# A minibinder against an actinomycete peptidase M15B domain

The target is a peptidase M15B domain-containing protein from Actinomycetes, possibly shown here as a single domain: MPSWLSTCRTTAQESTTPNGQIPDASLCELPDGFHLRGDAAAAWARLSAAYKSRFEDQPCLTDGYRDLASQQRLYAVKPGLAAQPGTSNHGWGVAVDLCGGVETFGTDQYVWMLENAERFGWESPAWARSGGSRPEPWHWEYIEGTR

The starting design is a 74-residue minibinder: MDEKLKKFIEAILEEYVKDAEEFLQPRRFLNPEYLAWLLKELGYVDPEEDTPALVAAIREILENNKEEIEKYFR

Computed backbone of the complex, before any changes:
């Protein structure tokens, strides 16, 4: 268990907080400053250890939890690019956007994620894959968190 | 198509990369499949355009103009 996880509540929890309105204190902060729901963070830590074993680096993140104000700002400035506020899985703290190679279809990093992420409870949703309705190879979701 | 498509890609980069919020991840606009989706979504390209052919054309433009395109990301 990595040290950054030891201060987090990592068990699954029912939430009544609206999308994008989860207090930061209720989320787990990753070493790079992004946040995830505690059970998603615990799962991510296991995936990250396996990823590091294969690639000698932790996965590179560019996003995690996205609060409502941030989603509203993006929607107001770039409406063609943004999910409607309150509808993104980033607003539940159960999605990440990745860098370091995963963000490009067909790289060793992306292929490894496709082959391995599910056993750690993470997936690329079908719509985000190559040939999907909105291809986003960087976008991965915690399976238990998207029900 | 190539020169017109290149101009459409540059319009996307000018509009969305230079003012992008950090959480958008500006390098998503170097992904040919994402660009193909976005060009259709924003109306630069007919939504009925053959997607694999469009993706291949975008990939070639990005590869052949790498230094020029990278300037948008500084």
């Amino acid at each position: 268990m990595p040290s950054w996880l030891s201060t987090c509540r990592t068990t699954a929890q029912e939430s009544t907080t609206p999308n994008g309105q989860i207090p930061d204190a209720s989320l787990c902060e990753l070493p790079d400053g992004f946040h995830l729901r505690g059970d998603a963070a615990a799962a991510w830590a296991r995936l990250s250890a396996a990823y590091k074993s294969r690639f000698e680096d932790q996965p590179c993140l560019t996003d995690g939890y996205r609060d409502l104000a941030s989603q509203q700002r993006l929607y107001a400035v770039k409406p063609g690019l943004a999910a409607q506020p309150g509808t993104s899985n980033h607003g539940w703290g159960v999605a990440v956007d990745l860098c370091g190679g995963v963000e490009t279809f067909g790289t060793d990093q992306y292929v490894w994620m496709l082959e391995n992420a599910e056993r750690f409870g993470w997936e690329s949703p079908a719509w985000a894959r190559s040939g999907g309705s909105r291809p986003e190879p960087w976008h991965w979701e915690y399976i238990e968190g998207t029900r | 198509m190539d020169e017109k498509l290149k101009k459409f890609i540059e319009a996307i980069l000018e509009e969305y990369v230079k003012d992008a919020e950090e959480f958008l991840q500006p390098r998503r606009f170097l992904n040919p499949e994402y660009l193909a989706w976005l060009l259709k979504e924003l109306g630069y390209v007919d939504p009925e355009e053959d997607t694999p052919a469009l993706v291949a054309a975008i990939r070639e433009i990005l590869e052949n103009n790498k230094e020029e395109i990278e300037k948008y990301f500084r």

The site on the target comprises a helical face from Ser70 to Val77, the adjoining Lys78–Leu81 loop, a second loop from Ser130 to Trp138, and nearby residues including Thr62, Asp97, Glu103 and Phe105. The binder meets it with helices 1, 2 and 3 and their connecting loops. All structures and effects on binding described here come from computer modelling rather than measurement.

Substitutions always refer to the binder. Each mutant is made from, and compared with, the current lead, which at first is the starting design.

## Helix 3 and the Ser130–Pro135 loop

With F23L+E33D, predicted affinity decreases. In the lead, the binder's Phe23 only grazes target Arg73, whereas Glu33 lies against the target's Phe105, Ser130 and Pro135 and hydrogen-bonds to Ser130 and the Gly131 backbone. Aspartate keeps the charge but is one methylene shorter, so it may fall short of these partners. The mutant cannot be placed reliably, which leaves this explanation tentative.

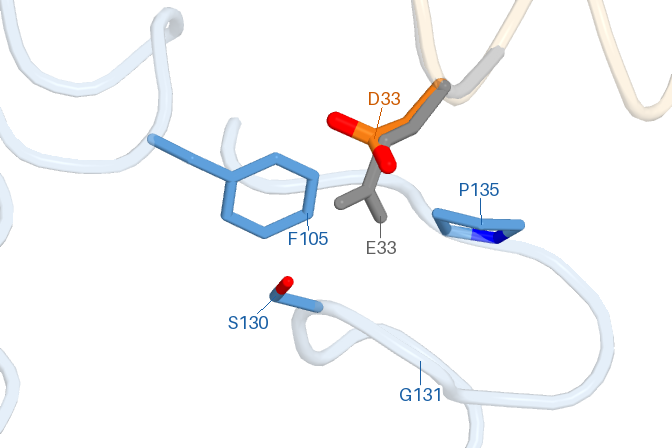
E33D laid onto the lead's pose near target Phe105, Ser130, Gly131 and Pro135, with the old side chain gray, the new one orange and target residues blue. Dashes in these pictures mark polar contacts in a single prediction; the text counts only contacts that most of the models share.

F23T+W37Q also lowers predicted affinity, and its binding mode is uncertain. Besides losing the Phe23 ring, the binder gives up Trp37, which rests on the target's Arg134 and Pro135. A broad indole suits the flat surfaces of proline and arginine, and glutamine is probably a poor replacement.

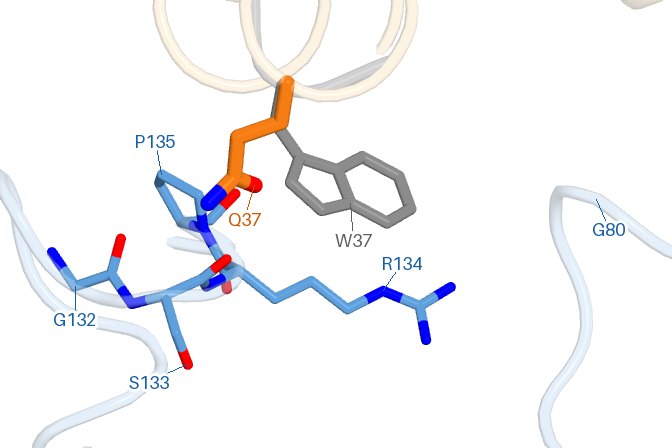
W37Q laid onto the lead's pose beside target Ser133, Arg134 and Pro135.

## Helix 2 and the surface around Leu81

For E21K+Q25N, predicted affinity is essentially unchanged. Binder position 21, in helix 1, has no lasting target contact with either charge, and Asn25 in helix 2 touches target Thr62 as the longer glutamine does. The binder's Asp19 gains a salt bridge to target Lys78 and its Leu24 reaches target Leu81, without net benefit. The starting design remains the lead.

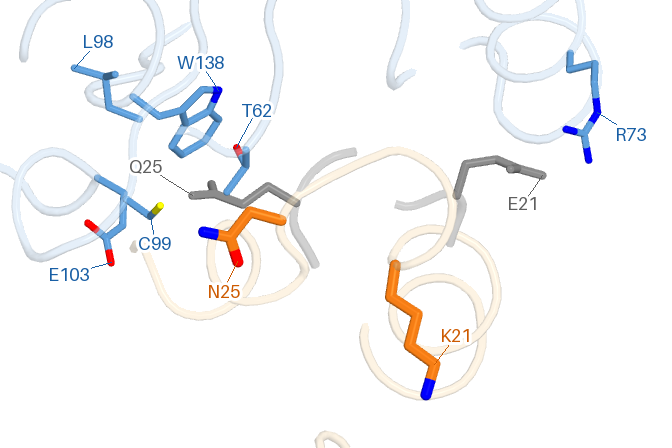
Q25N and E21K, shown with target residues including Thr62, Arg73 and Trp138.

D19P+L38A brings a large increase in predicted affinity. Binder position 19, in helix 1, makes no persistent contact before or after, and Ala38 in helix 3 still touches target Leu81. The gains lie elsewhere: the binder's Glu41 and Leu42 now reach Leu81, and Tyr16 hydrogen-bonds to the backbone of target Pro79. The smaller alanine may let helix 3 settle closer, although proline could also contribute by reshaping helix 1. This mutant becomes the current lead.

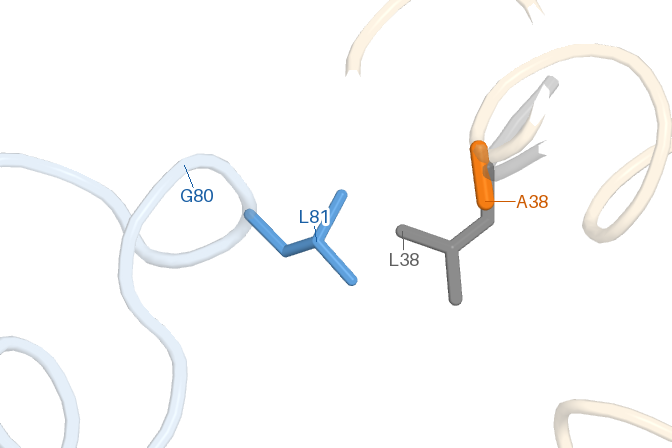
L38A next to target Gly80 and Leu81.

Predicted affinity decreases with L24A+N31Q, both in binder loops. Leu24 touches target Val77 and bonds through its backbone to Lys78, while Ala24 lies against Thr62 instead. Gln31 replaces the light contacts of asparagine with hydrogen bonds to the target backbone at Glu103 and Phe105. However, the binder's Phe29 moves from target Leu81 to Trp138, and Glu33 loses target Ser130. The new bonds seem not to repay the disturbance of established ones.

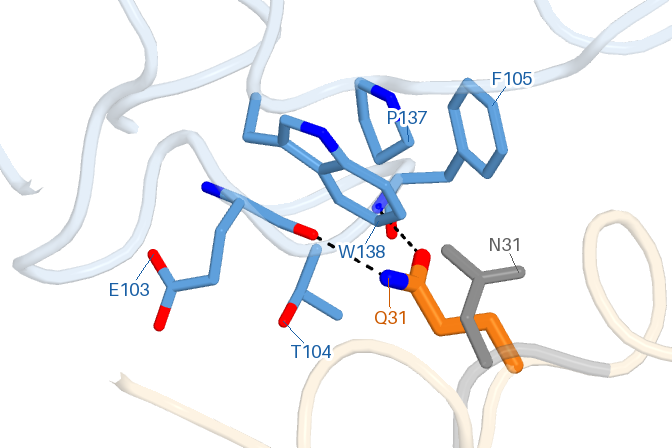
N31Q among target Glu103, Thr104, Phe105, Pro137 and Trp138.

## Aromatic and charged contacts

W37Q+E41S causes a steep drop in predicted affinity, and no dependable complex emerges. In the current lead, the binder's Trp37 spans two target loops, touching Leu81 as well as Arg134 and Pro135, and Glu41 also lies against Leu81. Smaller polar side chains would probably leave this surface poorly covered. The result agrees with the earlier W37Q mutant, though neither tests that substitution alone.

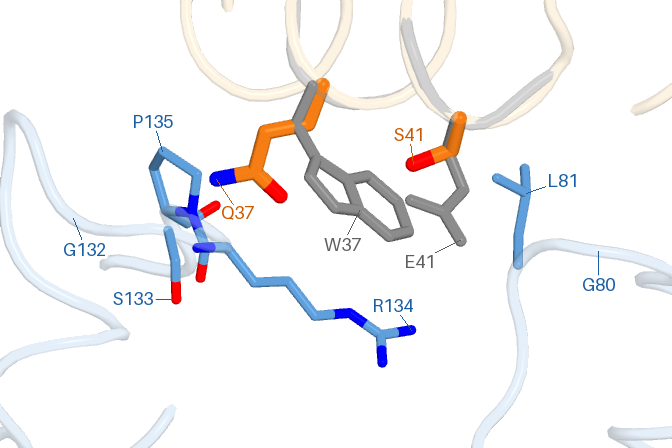
W37Q and E41S laid onto the lead's pose near target Leu81, Arg134 and Pro135.

Under Y16L+Y34W, predicted affinity falls sharply, with the binder's placement unresolved. Its Tyr16, in helix 1, covers the target's Lys78, Pro79 and Leu81 and bonds to the Pro79 backbone; leucine offers neither a ring nor a hydroxyl. Tyr34, in helix 3, fits against target Glu136 and Trp138, where tryptophan may be too bulky. Either change could account for the loss.

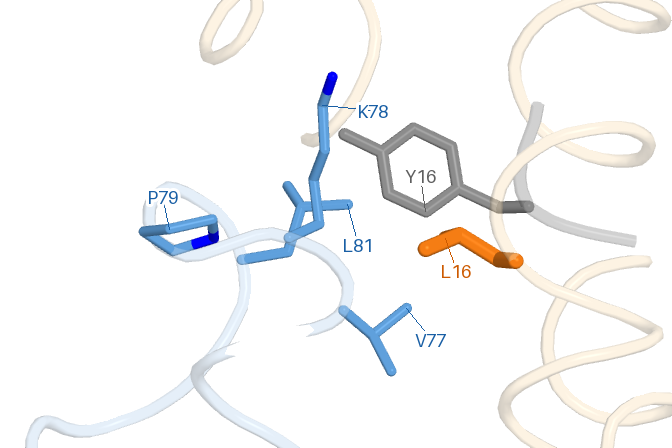
Y16L beside target Val77, Lys78, Pro79 and Leu81.

The chemically modest pair E21D+E33Q produces a large decrease in predicted affinity. Binder Glu21 has no regular partner, so suspicion falls on Glu33. Glutamine has the same reach but turns an acceptor oxygen into a donor group, which may not suit the target's Ser130 hydroxyl and Gly131 backbone. Together with E33D, this suggests that both length and carboxylate matter, although neither mutant yields a trustworthy structure.

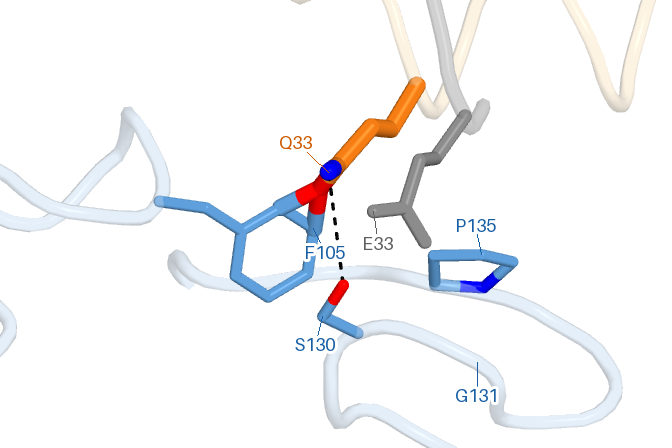
E33Q with target Phe105, Ser130, Gly131 and Pro135.

For L24P+R28M, predicted affinity is much lower and the pose is uncertain. The binder's Arg28, in helix 2, forms a salt bridge with target Asp97, hydrogen-bonds to Thr62 and lies against Trp138. Methionine could preserve only the nonpolar part of this arrangement. Proline at binder position 24 also restricts the backbone where leucine bonds to target Lys78.

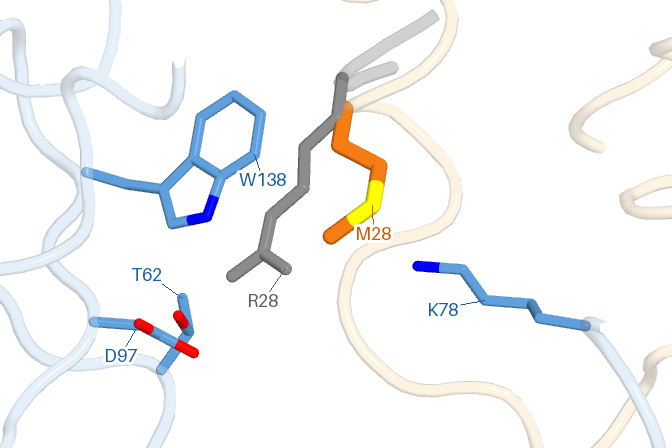
R28M among target Thr62, Lys78, Asp97 and Trp138.

F23Y+Y34Q likewise decreases predicted affinity greatly, leaving no clear binding mode. The first substitution adds a hydroxyl to the binder ring that rests on target Arg73. The second removes the ring lying against target Glu136 and Trp138. Since mutants with tryptophan and glutamine at position 34 both fare badly, this spot may call for an aromatic ring of about tyrosine's size, though each had a companion substitution.

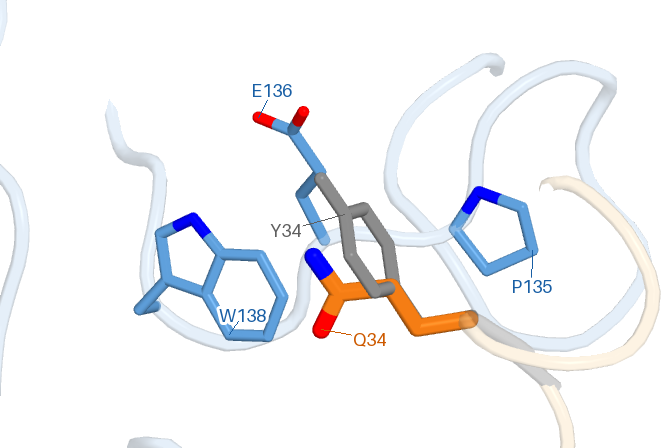
Y34Q laid onto the lead's pose near target Pro135, Glu136 and Trp138.

## Helix 1 and the Pro79–Leu81 segment

With F8N+E14K, predicted affinity increases. Both positions lie in binder helix 1, and neither holds a consistent target contact before or after substitution. The contacts therefore do not explain the gain, which may arise indirectly through the binder's shape or charge. This mutant takes over as the current lead.

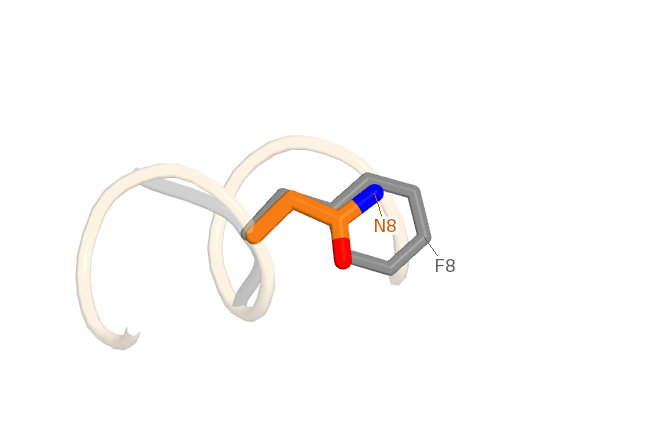
F8N, with no target residue close enough to be drawn.

A38N+E41N decreases predicted affinity. The binder's Ala38 and Glu41 both lie against target Leu81, whereas Asn38 only brushes it and Asn41 hydrogen-bonds to the target's Gly80 backbone instead. Binder Tyr16 also loses its contact and hydrogen bond with target Pro79. Short polar amides appear to be poor partners for a leucine, even when one finds a bond nearby.

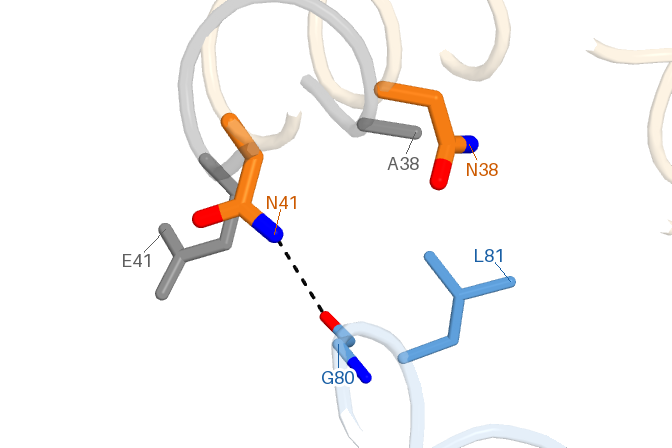
E41N and A38N beside target Gly80 and Leu81.

Predicted affinity drops heavily with E15L+A38L, and the complex cannot be modelled with confidence. Binder Glu15 is only marginally in contact with target Pro79, while Ala38 sits directly against Leu81. Restoring leucine at position 38 undoes part of an earlier favorable pair and may crowd that contact. This supports a preference for a small residue, but a contribution from E15L cannot be excluded.

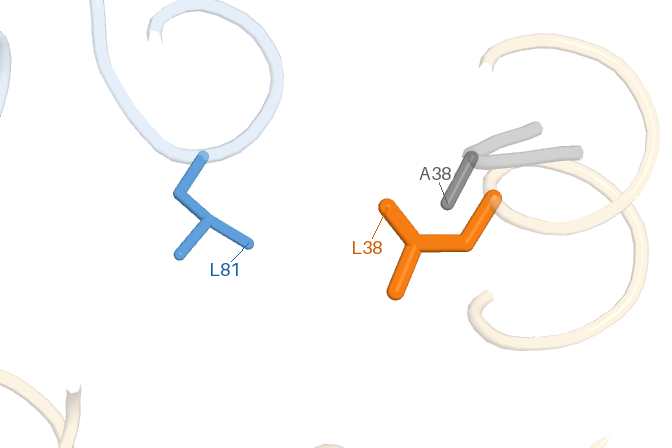
A38L facing target Leu81.

## Lys78 and the target's helical face

F23M+R28E leads to a decrease in predicted affinity. The binder's Phe23 now rests on target Arg73 and Leu74, and methionine keeps neither contact. Arg28 sits near the like-charged target Lys78; Glu28 turns that proximity into a salt bridge and still touches Trp138, but gives up Asp97 and Thr62. Binder Gln25 gains hydrogen bonds while Leu24 loses Lys78. Relieving a repulsion apparently does not offset the lost contacts.

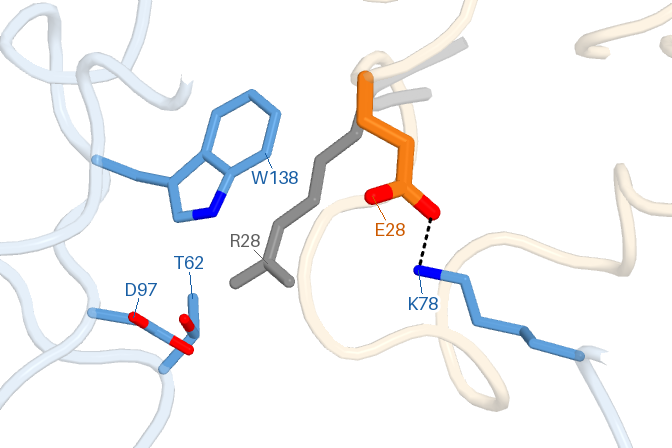
R28E among target Thr62, Lys78, Asp97 and Trp138.

Y16I+E33W gives a large decrease in predicted affinity and no reliable structure. Isoleucine, like leucine earlier, cannot reproduce the side-chain hydrogen bond from binder Tyr16 to target Pro79. Tryptophan at position 33 might suit target Phe105 and Pro135, but it is bulky and lacks the carboxylate that engages Ser130 and Gly131. Both changes plausibly contribute.

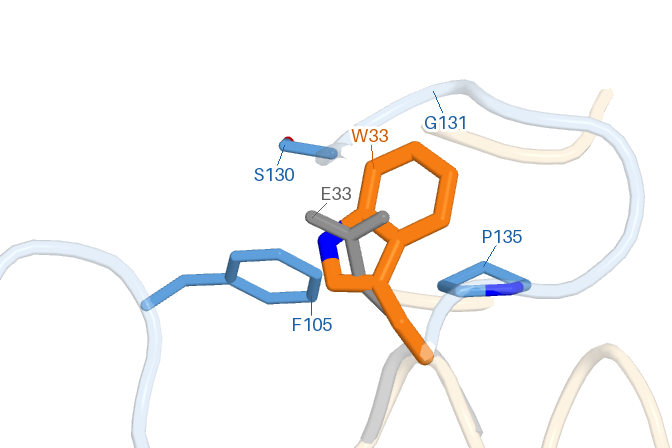
E33W laid onto the lead's pose near target Phe105, Ser130, Gly131 and Pro135.

When L24E+A38I is introduced, predicted affinity decreases. The binder's Leu24 contacts target Val77 and Lys78, whereas Glu24 finds no stable partner. Ile38 still touches target Leu81, but binder Phe29 loses that residue and Tyr16 no longer rests on Pro79, perhaps because the branched side chain needs more room. Binder Glu22 gains a salt bridge to target Arg73 and Phe23 reaches Val77, evidently without compensating.

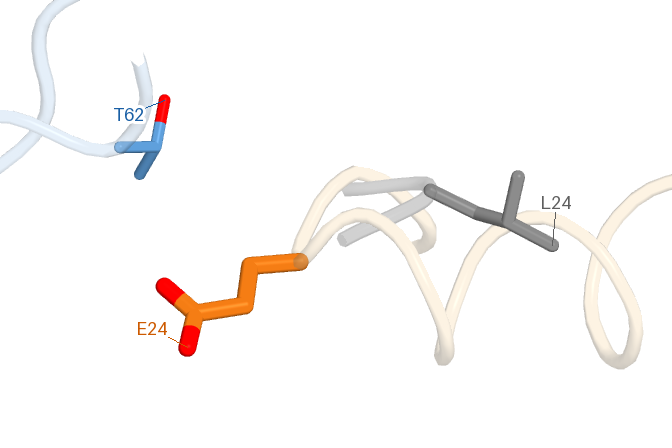
L24E near target Thr62, with the lead laid onto the mutant's pose.

E15K+P26G increases predicted affinity by a large margin. Binder Lys15 only grazes target Pro79, as glutamate does, and position 26 in helix 2 has no sustained contact as either residue. Nearby, the binder's Ala20 now meets target Lys78, Glu22 forms a salt bridge with Arg73, and Phe23 reaches Ser70. Binder Leu24 releases target Lys78, and Gln25 leaves Thr62. Glycine may free the backbone to settle against the target's helix, though the charge reversal could also contribute. This mutant becomes the lead.

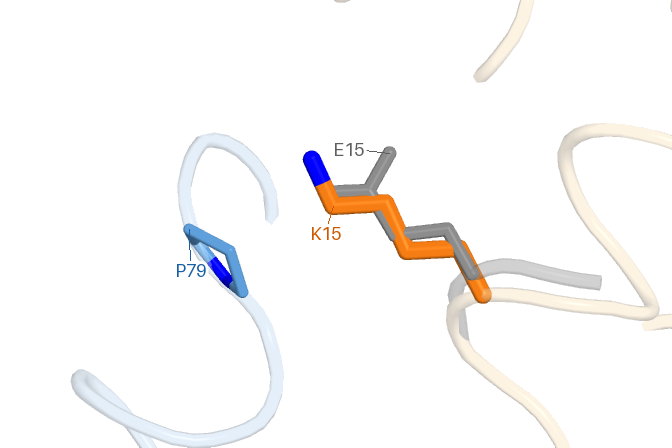
E15K beside target Pro79.

## The interface as a whole

The best design overall carries F8N+E14K+E15K+D19P+P26G+L38A. Its predicted affinity is far higher than that of the starting design, and its interface is modelled with confidence.

Final sequence: MDEKLKKNIEAILKKYVKPAEEFLQGRRFLNPEYLAWALKELGYVDPEEDTPALVAAIREILENNKEEIEKYFR

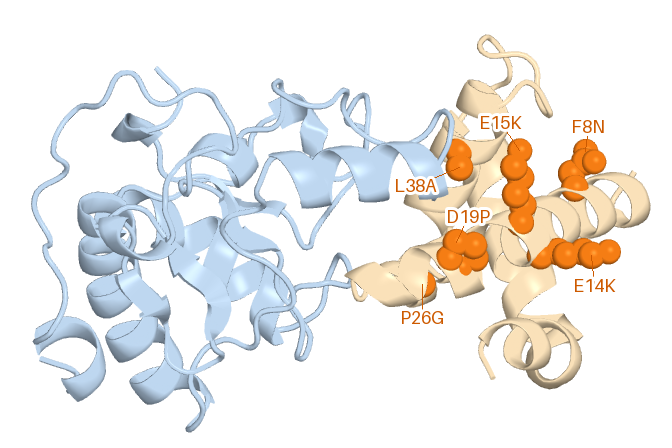
The final complex, with the target pale blue, the binder pale orange and side chains that differ from the start shown as orange spheres.

The predictions favor keeping the main contact residues while adjusting their surroundings, although paired substitutions make individual preferences provisional. The target's Lys78–Leu81 loop is best matched by tyrosine at binder position 16, which supplies a ring and a hydrogen bond to Pro79. Target Leu81 is enclosed by the binder's Phe29, Trp37, Glu41 and Leu42, with a small alanine favored at position 38.

Along the target's second loop, the predictions favor glutamate at binder position 33 for Ser130 and Gly131, tryptophan at 37 for Arg134 and Pro135, and tyrosine at 34 for Glu136 and Trp138. Arginine at binder position 28 pairs with target Asp97. Phenylalanine at 23 covers the target's helical face, Glu22 complements target Arg73, and leucine is preferred at 24, finally resting on target Thr62.

The predictions argue against larger or polar residues at binder position 38, replacing the interface aromatics, shortening or neutralizing Glu33, and removing the positive charge of Arg28. A new hydrogen bond or salt bridge is not enough when established contacts are lost with it. Positions with little or no target contact deserve attention, since they feature in every predicted gain.